The starting design is a 113-residue nanobody against an IclR-ED domain-containing protein from Actinomycetes. All structures and binding effects described here come from computation, not experiment.

Target: MRIEEGDKDGSGQDKRSAGVRSMNSVLSTLRVFEEVALRQPIGVSELSRVTHIPKSSVQRCLVTLQQAGWLRVVDPEHARWGVTMKALALGLRGAGEQDLREVAGPVIKRLAAETDETVHLGLRDGEDYVVVAREDSTHVVRVFLDIGTRLPLQATSAGVAIMAHLEAAEVDQLLRRELQEFAEFPMPDADELRQEIARTAERGYALNISSSWYRPHVSSIAAVVTNSAEQPIAALTLSMPEIRYDSAREKNLAQSVIAAADEISRLISSS

Starting nanobody: QVQLQESGGGLVQPGGSLRLSCAASGTIDDFAFLGWYRQAPGKERELVASILTYTTTYYAESVEGRFTISRDNVKNTLYLQMNSLKPEDTAMYYCRDMLDDSWGQGTQVTVSS

Co-folded model of the target and the binder:
């Protein structure tokens, strides 16, 4: 989808895309696919409940995805579905993502072990941050985002770490994005974001302490991962419940996240 | 919504065969998830066989190799071919549209010498 910028005199009344409209049946089918990937093994009744799509439509989606080779019945007795290896195989053809996940795995395991807090690795995808790897803390009470979670760059410390390495014109373009609904929190103030981006560029890490506008009571520290051209392609985030965050820990945690992000950056550049 | 009617039950000797039919009064969706259940006296209703998709079927271990489930989308009918029948197969047999939880009234199968 491409958003056309209209005349600003209309105060944003013209927000519609000029492009081809989406097909609802395709969106529903992809939604069912994603829910199977998240919840497998899973049956039609539970899928209908979580997607709010009628059972007959969900069944139609499931059969279509089976025919296309994306899903299979993994438990015929209880009529439960799961994903095939097709999604993995197609994802692996993205050589950059494959290389990053492979080299980052040991690094994020060490960072999680050192800090005993949850580590996320995510990629920049246009205006969004997408979680592609995670290592959980051993604490019973912990914070995390599911793999595949997509968040606006402005909404996360990871996104701020990425934006701190972008050209000013590109940052300005990203900050013009209107976030229509980010249900838990108020929209970020662009001037506050610019200040945080500048502080992040100077200190070398992004920080979100109890002022997180997308999740209450979560503190996070993020550092950028760059490729051989020094482009910010990913970010590494350490996330914890606010109650475990202590400002006396900040410097040590930041050093650990930066060192891990630098190690990943070096590893992907050596090829 | 969809009404289901079983037929084809009866009395048969051990080793015999029967073919059960389940006719639908309305149109069954081509993607419908359909099954045969049975309930023996004093027991709970159990799934015998189902068609989950056009390429995926399930058979209970007790009937695998002896029973075959099929559907005829033109006739809007679900079938259960039962071969090599045993006294343990004696039960009331029900068809079910497993998407909307519609049940037929059942057809009796009795296997006795």
């Amino acid at each position: 989808m491409r958003i056309e910028e209209g005349d600003k005199d209309g105060s944003g009344q013209d927000k519609r895309s000029a492009g081809v409209r989406s097909m609802n049946s395709v969106l529903s089918t992809l939604r069912v696919f994603e829910e199977v990937a998240l919840r497998q093994p899973i049956g039609v009744s539970e899928l209908s409940r979580v997607t709010h799509i009628p059972k007959s439509s969900v069944q139609r989606c499931l059969v279509t995805l089976q025919q296309a080779g994306w899903l299979r019945v993994v438990d015929p007795e209880h009529a439960r579905w799961g994903v095939t290896m097709k999604a993995l195989a197609l994802g692996l053809r993205g050589a950059g993502e494959q290389d990053l996940r492979e080299v980052a795995g040991p690094v994020i395991k060490r960072l999680a072990a050192e800090t005993d807090e949850t580590v996320h690795l995510g990629l920049r995808d246009g205006e969004d941050y997408v979680v592609v790897a995670r290592e959980d803390s051993t604490h019973v009470v912990r914070v995390f985002l599911d793999i595949g979670t997509r968040l606006p760059l402005q909404a996360t410390s990871a996104g701020v770490a990425i934006m701190a390495h972008l050209e000013a014109a590109e940052v300005d373009q990203l900050l013009r994005r209107e976030l229509q609904e980010f249900a838990e929190f108020p929209m970020p103030d662009a001037d506050e974001l610019r200040q945080e981006i500048a502080r992040t560029a100077e200190r070398g890490y992004a920080l979100n302490i109890s002022s997180s506008w997308y999740r209450p009571h979560v503190s996070s520290i993020a550092a950028v991962v760059t490729n051989s051209a020094e482009q910010p392609i990913a970010a590494l985030t350490l996330s914890m419940p606010e109650i475990r965050y202590d400002s006396a820990r900040e410097k040590n945690l930041a050093q650990s996240v930066i060192a891990a992000a630098d190690e990943i950056s070096r590893l992907i550049s050596s090829s | 919504q969809v009404q289901l009617q079983e037929s084809g039950g009866g009395l048969v000797q051990p080793g015999g065969s029967l073919r059960l039919s389940c006719a639908a009064s309305g149109t069954i969706d081509d993607f419908a998830f359909l099954g045969w259940y049975r309930q023996a006296p004093g027991k709970e209703r159990e799934l015998v066989a189902s068609i989950l998709t056009y390429t995926t079927t399930y058979y209970a271990e007790s009937v695998e190799g002896r029973f075959t489930i099929s559907r005829d989308n033109v006739k809007n009918t679900l079938y259960l071919q039962m071969n090599s029948l045993k006294p343990e197969d004696t039960a009331m047999y029900y068809c079910r549209d497993m998407l909307d939880d519609s049940w037929g009234q059942g057809t009796q199968v009795t296997v006795s010498s």

Residues are numbered sequentially along each chain, not by an antibody scheme. The nanobody sits across helical residues of the target and the neighbouring strands and loop. In CDR1, D29 forms a salt bridge with target R60, while F31 and F33 lie against target V63 and A79, respectively. CDR2 spans target Q66, V73, P76, E77 and W81, and L99 of CDR3 rests on target V44 and Q59.

## Mutant 1: F31D/T55D

Binder F31 lies against target R60 and V63 and hydrogen-bonds through its backbone to target Q59, while binder T55 hydrogen-bonds to target Q66. With both replaced by aspartate, predicted affinity is far lower. No reliable binding mode emerges. Trading a ring for a charge beside a valine may be costly, but either mutation could be responsible. The start remains the working design.

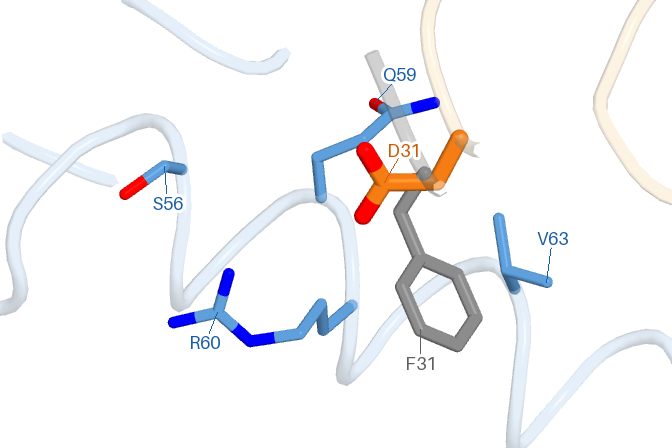
F31D with target S56, Q59, R60 and V63, showing the old side chain in gray, the new one in orange and target residues in blue. Only one of the repeated predictions is pictured each time, with dashes for its possible hydrogen bonds; the description keeps to bonds found in a majority of the models.

## Mutant 2: Y54D

Y54, in CDR2, has no consistent contact with the target. Changing it to aspartate is predicted to be advantageous, and this becomes the working design.

D54 makes no lasting contact either, but the nanobody shifts. Binder F33 reaches target V73, and two framework residues join in: Y37 hydrogen-bonds to the backbone of target E77, and L47 meets target P76. Binder L52 loses its hold on target Q59, P76 and A79. The benefit seems indirect, and these contacts do not establish its cause.

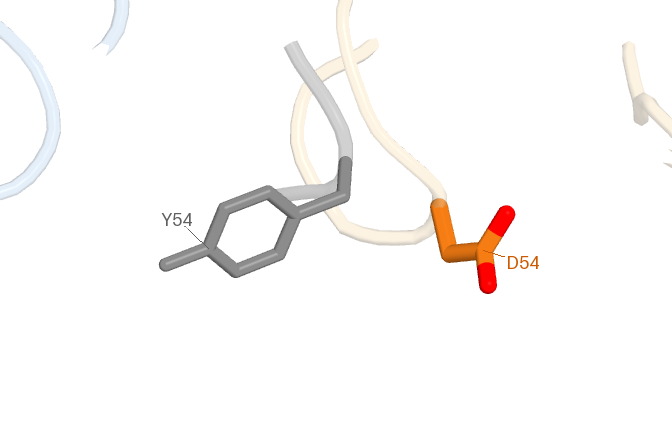
Y54D, with the old binder laid onto the new pose and no target residue close enough to draw.

## Mutant 3: F31Y

This mutation adds a hydroxyl to the binder ring that covers target R60 and V63. It is predicted to be tolerated, with about the same affinity. Y31 keeps both contacts and the backbone hydrogen bond to target Q59, so the hydroxyl appears to add nothing. The working design keeps F31.

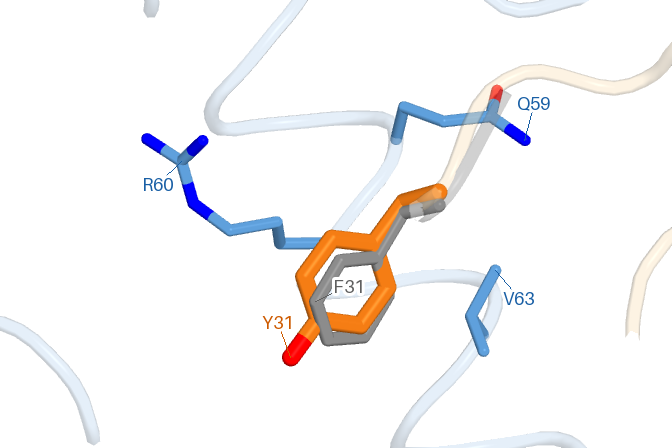
F31Y with target Q59, R60 and V63.

## Mutant 4: T56L

In the working design, binder T56 only grazes target Q66. The leucine mutant is expected to be a weaker binder and is not kept. L56 does settle against that glutamine, but it cannot offer a side-chain hydrogen bond. A small polar residue may suit the amide better.

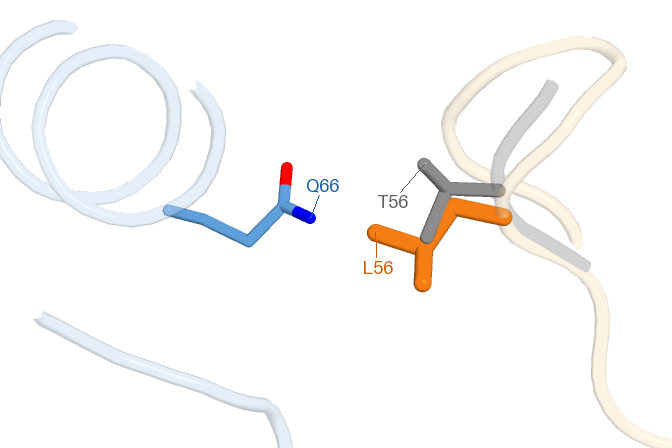
T56L with target Q66.

## Mutant 5: F33V/L52I

Binder F33 currently contacts target V73 and A79, and binder L52 contacts target V63 and W81. Predicted affinity is higher with the two mutations, and both are carried forward.

The nanobody shifts again, giving up the framework contacts of Y37 and L47. V33 lies against target Q59, while I52 forms a backbone hydrogen bond to that residue and covers target V73, P76 and A79. Binder T53 regains target V63 and its hydrogen bond to target Q66. The branched isoleucine may fit the nonpolar patch well, though its effect cannot be separated from that of V33.

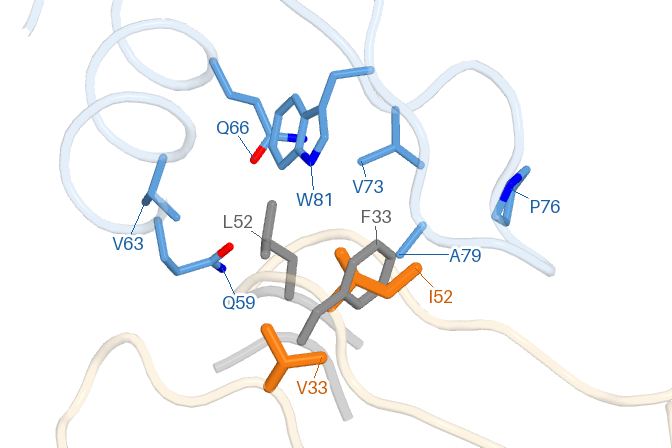
L52I and F33V with target Q59, V63, Q66, V73, P76, A79 and W81.

## Mutant 6: D29F/L99K

Binder D29 supplies the salt bridge to target R60, and binder L99 rests on target V44 and Q59. The pair of mutations is predicted to be severely damaging and is dropped.

F29 finds no stable partner, K99 lies against target V44 and K55, and binder F31 loses its backbone hydrogen bond. Removing a salt bridge and placing one lysine beside another could both hurt on this positively charged part of the target.

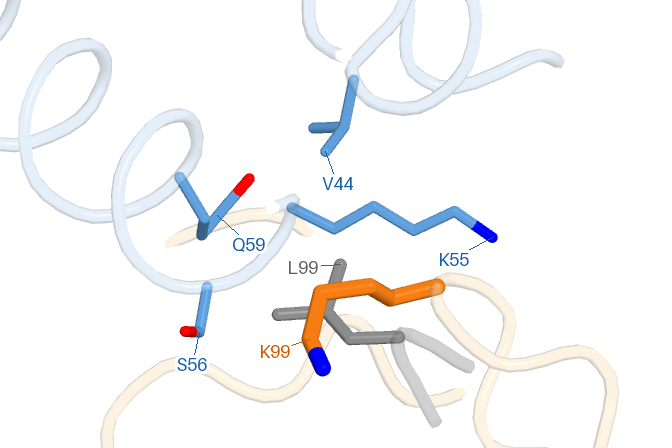
L99K with target V44, K55, S56 and Q59.

## Mutant 7: V33F/D54S

Binder V33 touches target Q59, and binder D54 just brushes target Q67. This mutant, which returns phenylalanine to position 33, is expected to be a stronger binder and becomes the working design.

F33 now bridges target V44 and A79, S54 has no steady partner, and binder L99 extends its contact to target K55. The ring plausibly fills the nonpolar space better than valine in this pose, but the serine may also contribute. This hints that I52 mattered more than V33 in mutant 5.

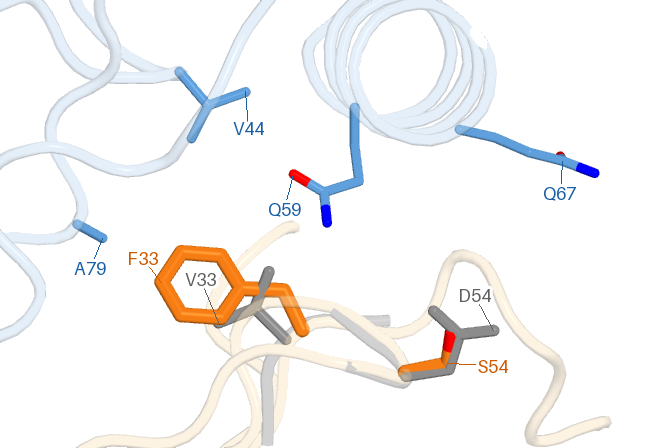
V33F and D54S with target V44, Q59, Q67 and A79.

## Mutant 8: F33Y

Here the binder ring between target V44 and A79 gains a hydroxyl. Predicted affinity is essentially unchanged. Y33 touches the same two residues and adds no hydrogen bond, suggesting that the ring does the work. F33 stays.

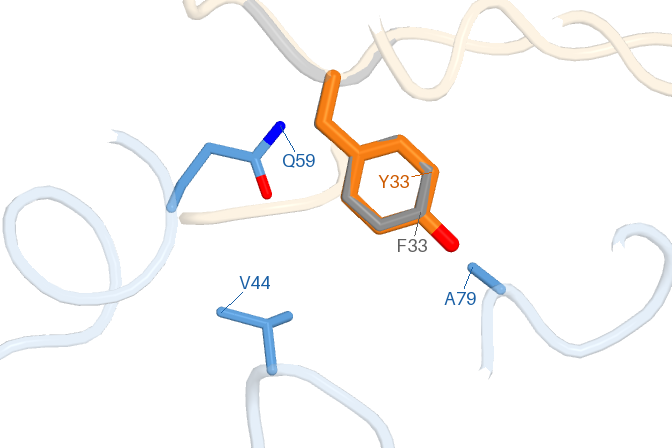
F33Y with target V44, Q59 and A79.

## Mutant 9: T55V/L99Q

Binder T55 makes only marginal contact with target Q66, whereas binder L99 lies against target V44, K55 and Q59. The mutant is expected to be a much weaker binder, so neither change is kept.

V55 has no lasting contact, and Q99 touches target S56 and Q59. The nanobody moves, bringing back the framework contacts of Y37 and L47. Binder F33 trades target V44 for V73, and binder I52 loses target V73 and its hydrogen bond to Q59. Losing nonpolar cover over target V44 is a possible cause, though T55V may share the blame.

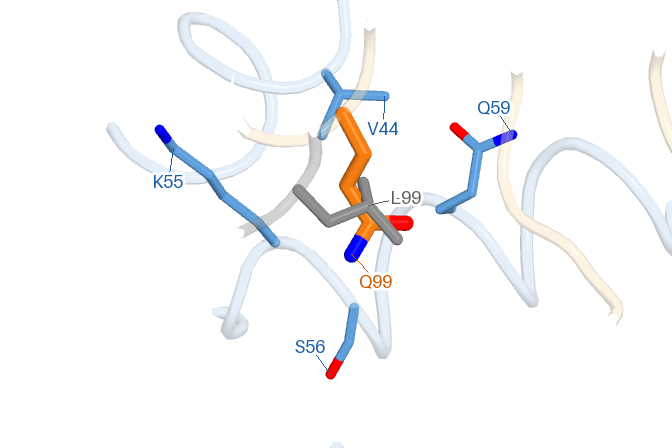
L99Q with target V44, K55, S56 and Q59.

## Mutant 10: I52F/Y58V

Binder I52 covers target V73, P76 and A79 and hydrogen-bonds through its backbone to Q59, while binder Y58 lies on target loop residues P76 and E77. Predicted affinity falls sharply, and the working design stands. The mutant cannot be placed on the target with any certainty. Phenylalanine may crowd position 52, and valine may be too short to reach the loop.

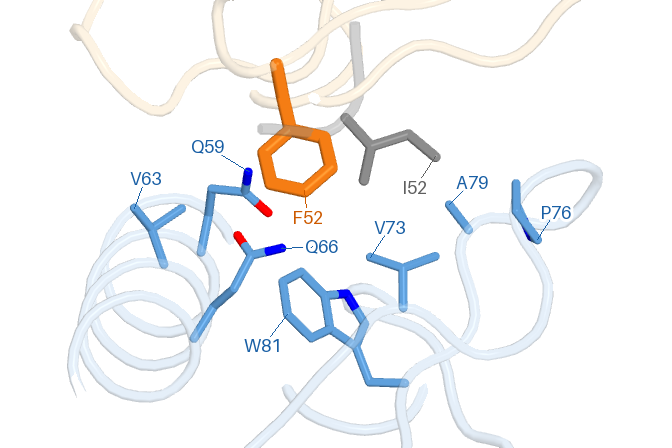
I52F, laid onto the earlier design's pose, with target Q59, V63, Q66, V73, P76, A79 and W81.

## Mutant 11: Y58D/L99Y

These mutations replace binder Y58, on target P76 and E77, and binder L99, on target V44, K55 and Q59. Together they are predicted to be highly damaging and are discarded. There is no dependable complex to inspect. Aspartate would remove the ring from the proline and bring a negative charge near the glutamate, while tyrosine may be too bulky at 99.

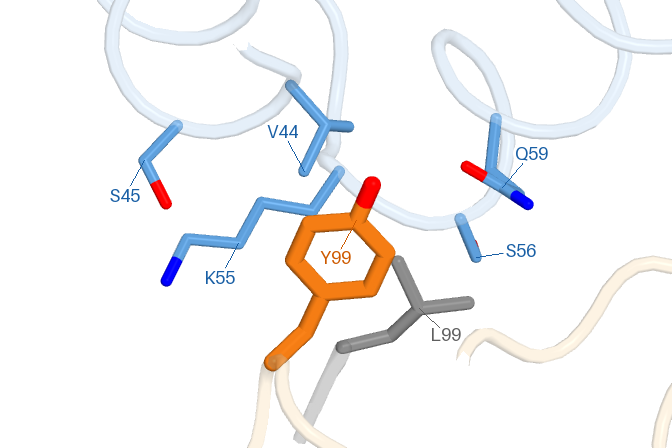
L99Y, laid onto the earlier design's pose, with target V44, S45, K55, S56 and Q59.

## Mutant 12: I52L/T55P

Binder I52, on the target's V73/P76/A79 patch, reverts to leucine, and binder T55, at the edge of target Q66, becomes proline. A far weaker binder is expected, and the working design is unchanged. No convincing pose is found. Since earlier designs bind in the models with L52, proline is the likelier culprit, perhaps because it restricts the CDR2 backbone.

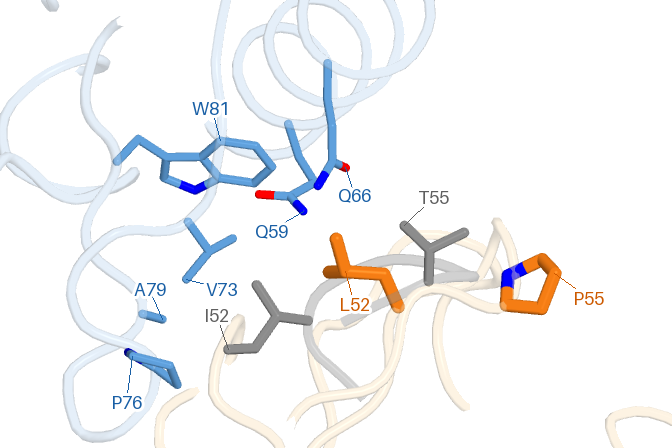
I52L and T55P with target Q59, Q66, V73, P76, A79 and W81.

## Mutant 13: Y58W/L99Y

Larger side chains replace binder Y58, against target P76 and E77, and binder L99, against target V44, K55 and Q59. Predicted affinity is much lower, and the mutant is set aside. Yet both new residues keep these partners, and Y99 even adds a hydrogen bond to target Q59. The contacts do not explain the loss.

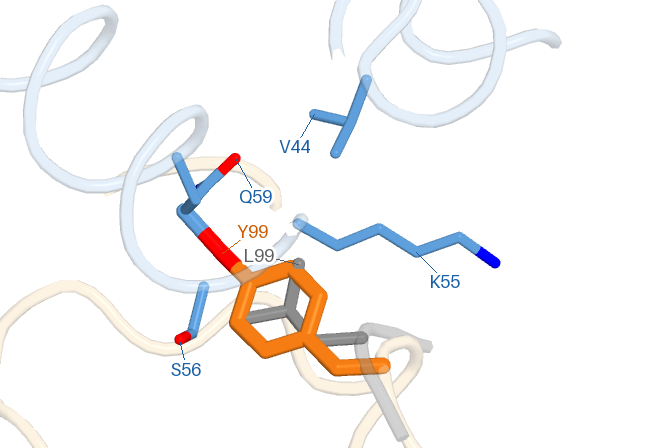
L99Y with target V44, K55, S56 and Q59.

## Mutant 14: D29N/L99P

Asparagine removes the charge with which binder D29 pairs with target R60, and proline replaces binder L99 over target V44, K55 and Q59. The combination is predicted to be very damaging and is not adopted. The modelling gives no trustworthy pose. The lost salt bridge, a distorted CDR3 or both could account for this.

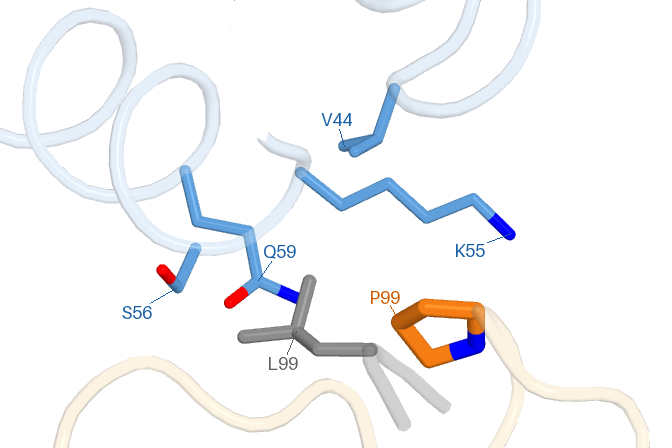
L99P with target V44, K55, S56 and Q59.

## Final design

The best design is mutant 7, which differs from the start only by L52I/Y54S. It is expected to be a much stronger binder than the start, and its interface is modelled with confidence.

Final nanobody: QVQLQESGGGLVQPGGSLRLSCAASGTIDDFAFLGWYRQAPGKERELVASIITSTTTYYAESVEGRFTISRDNVKNTLYLQMNSLKPEDTAMYYCRDMLDDSWGQGTQVTVSS

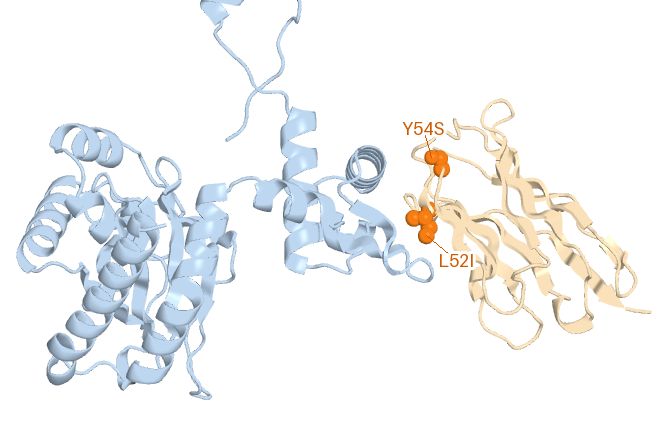
The final complex, with the target in pale blue, the binder in pale orange and side chains that differ from the start as orange spheres.

## What the target wants

The predictions favor acidic residues facing the target's positive charges: binder D29 pairs with target R60, and binder D101 with target K55. They favor an aromatic ring, phenylalanine or tyrosine, at binder position 31 over target R60 and V63, and at 33 over target V44 and A79. Binder I52 covers target V73, P76 and A79, and the backbones at 31 and 52 both hydrogen-bond to target Q59. Small polar residues, binder T53 and T56, suit target Q66, and a small residue is preferred at 54 despite its lack of steady contact.

Binder Y58 on the target loop and L99 on target V44, K55 and Q59 are best retained. Every mutant altering binder position 29, 55, 58 or 99 is predicted to bind far more weakly, although each carries two mutations, so individual blame is uncertain. The predictions also argue against leucine at 56 and, more tentatively, against proline in these CDRs or a like charge beside target K55 or E77.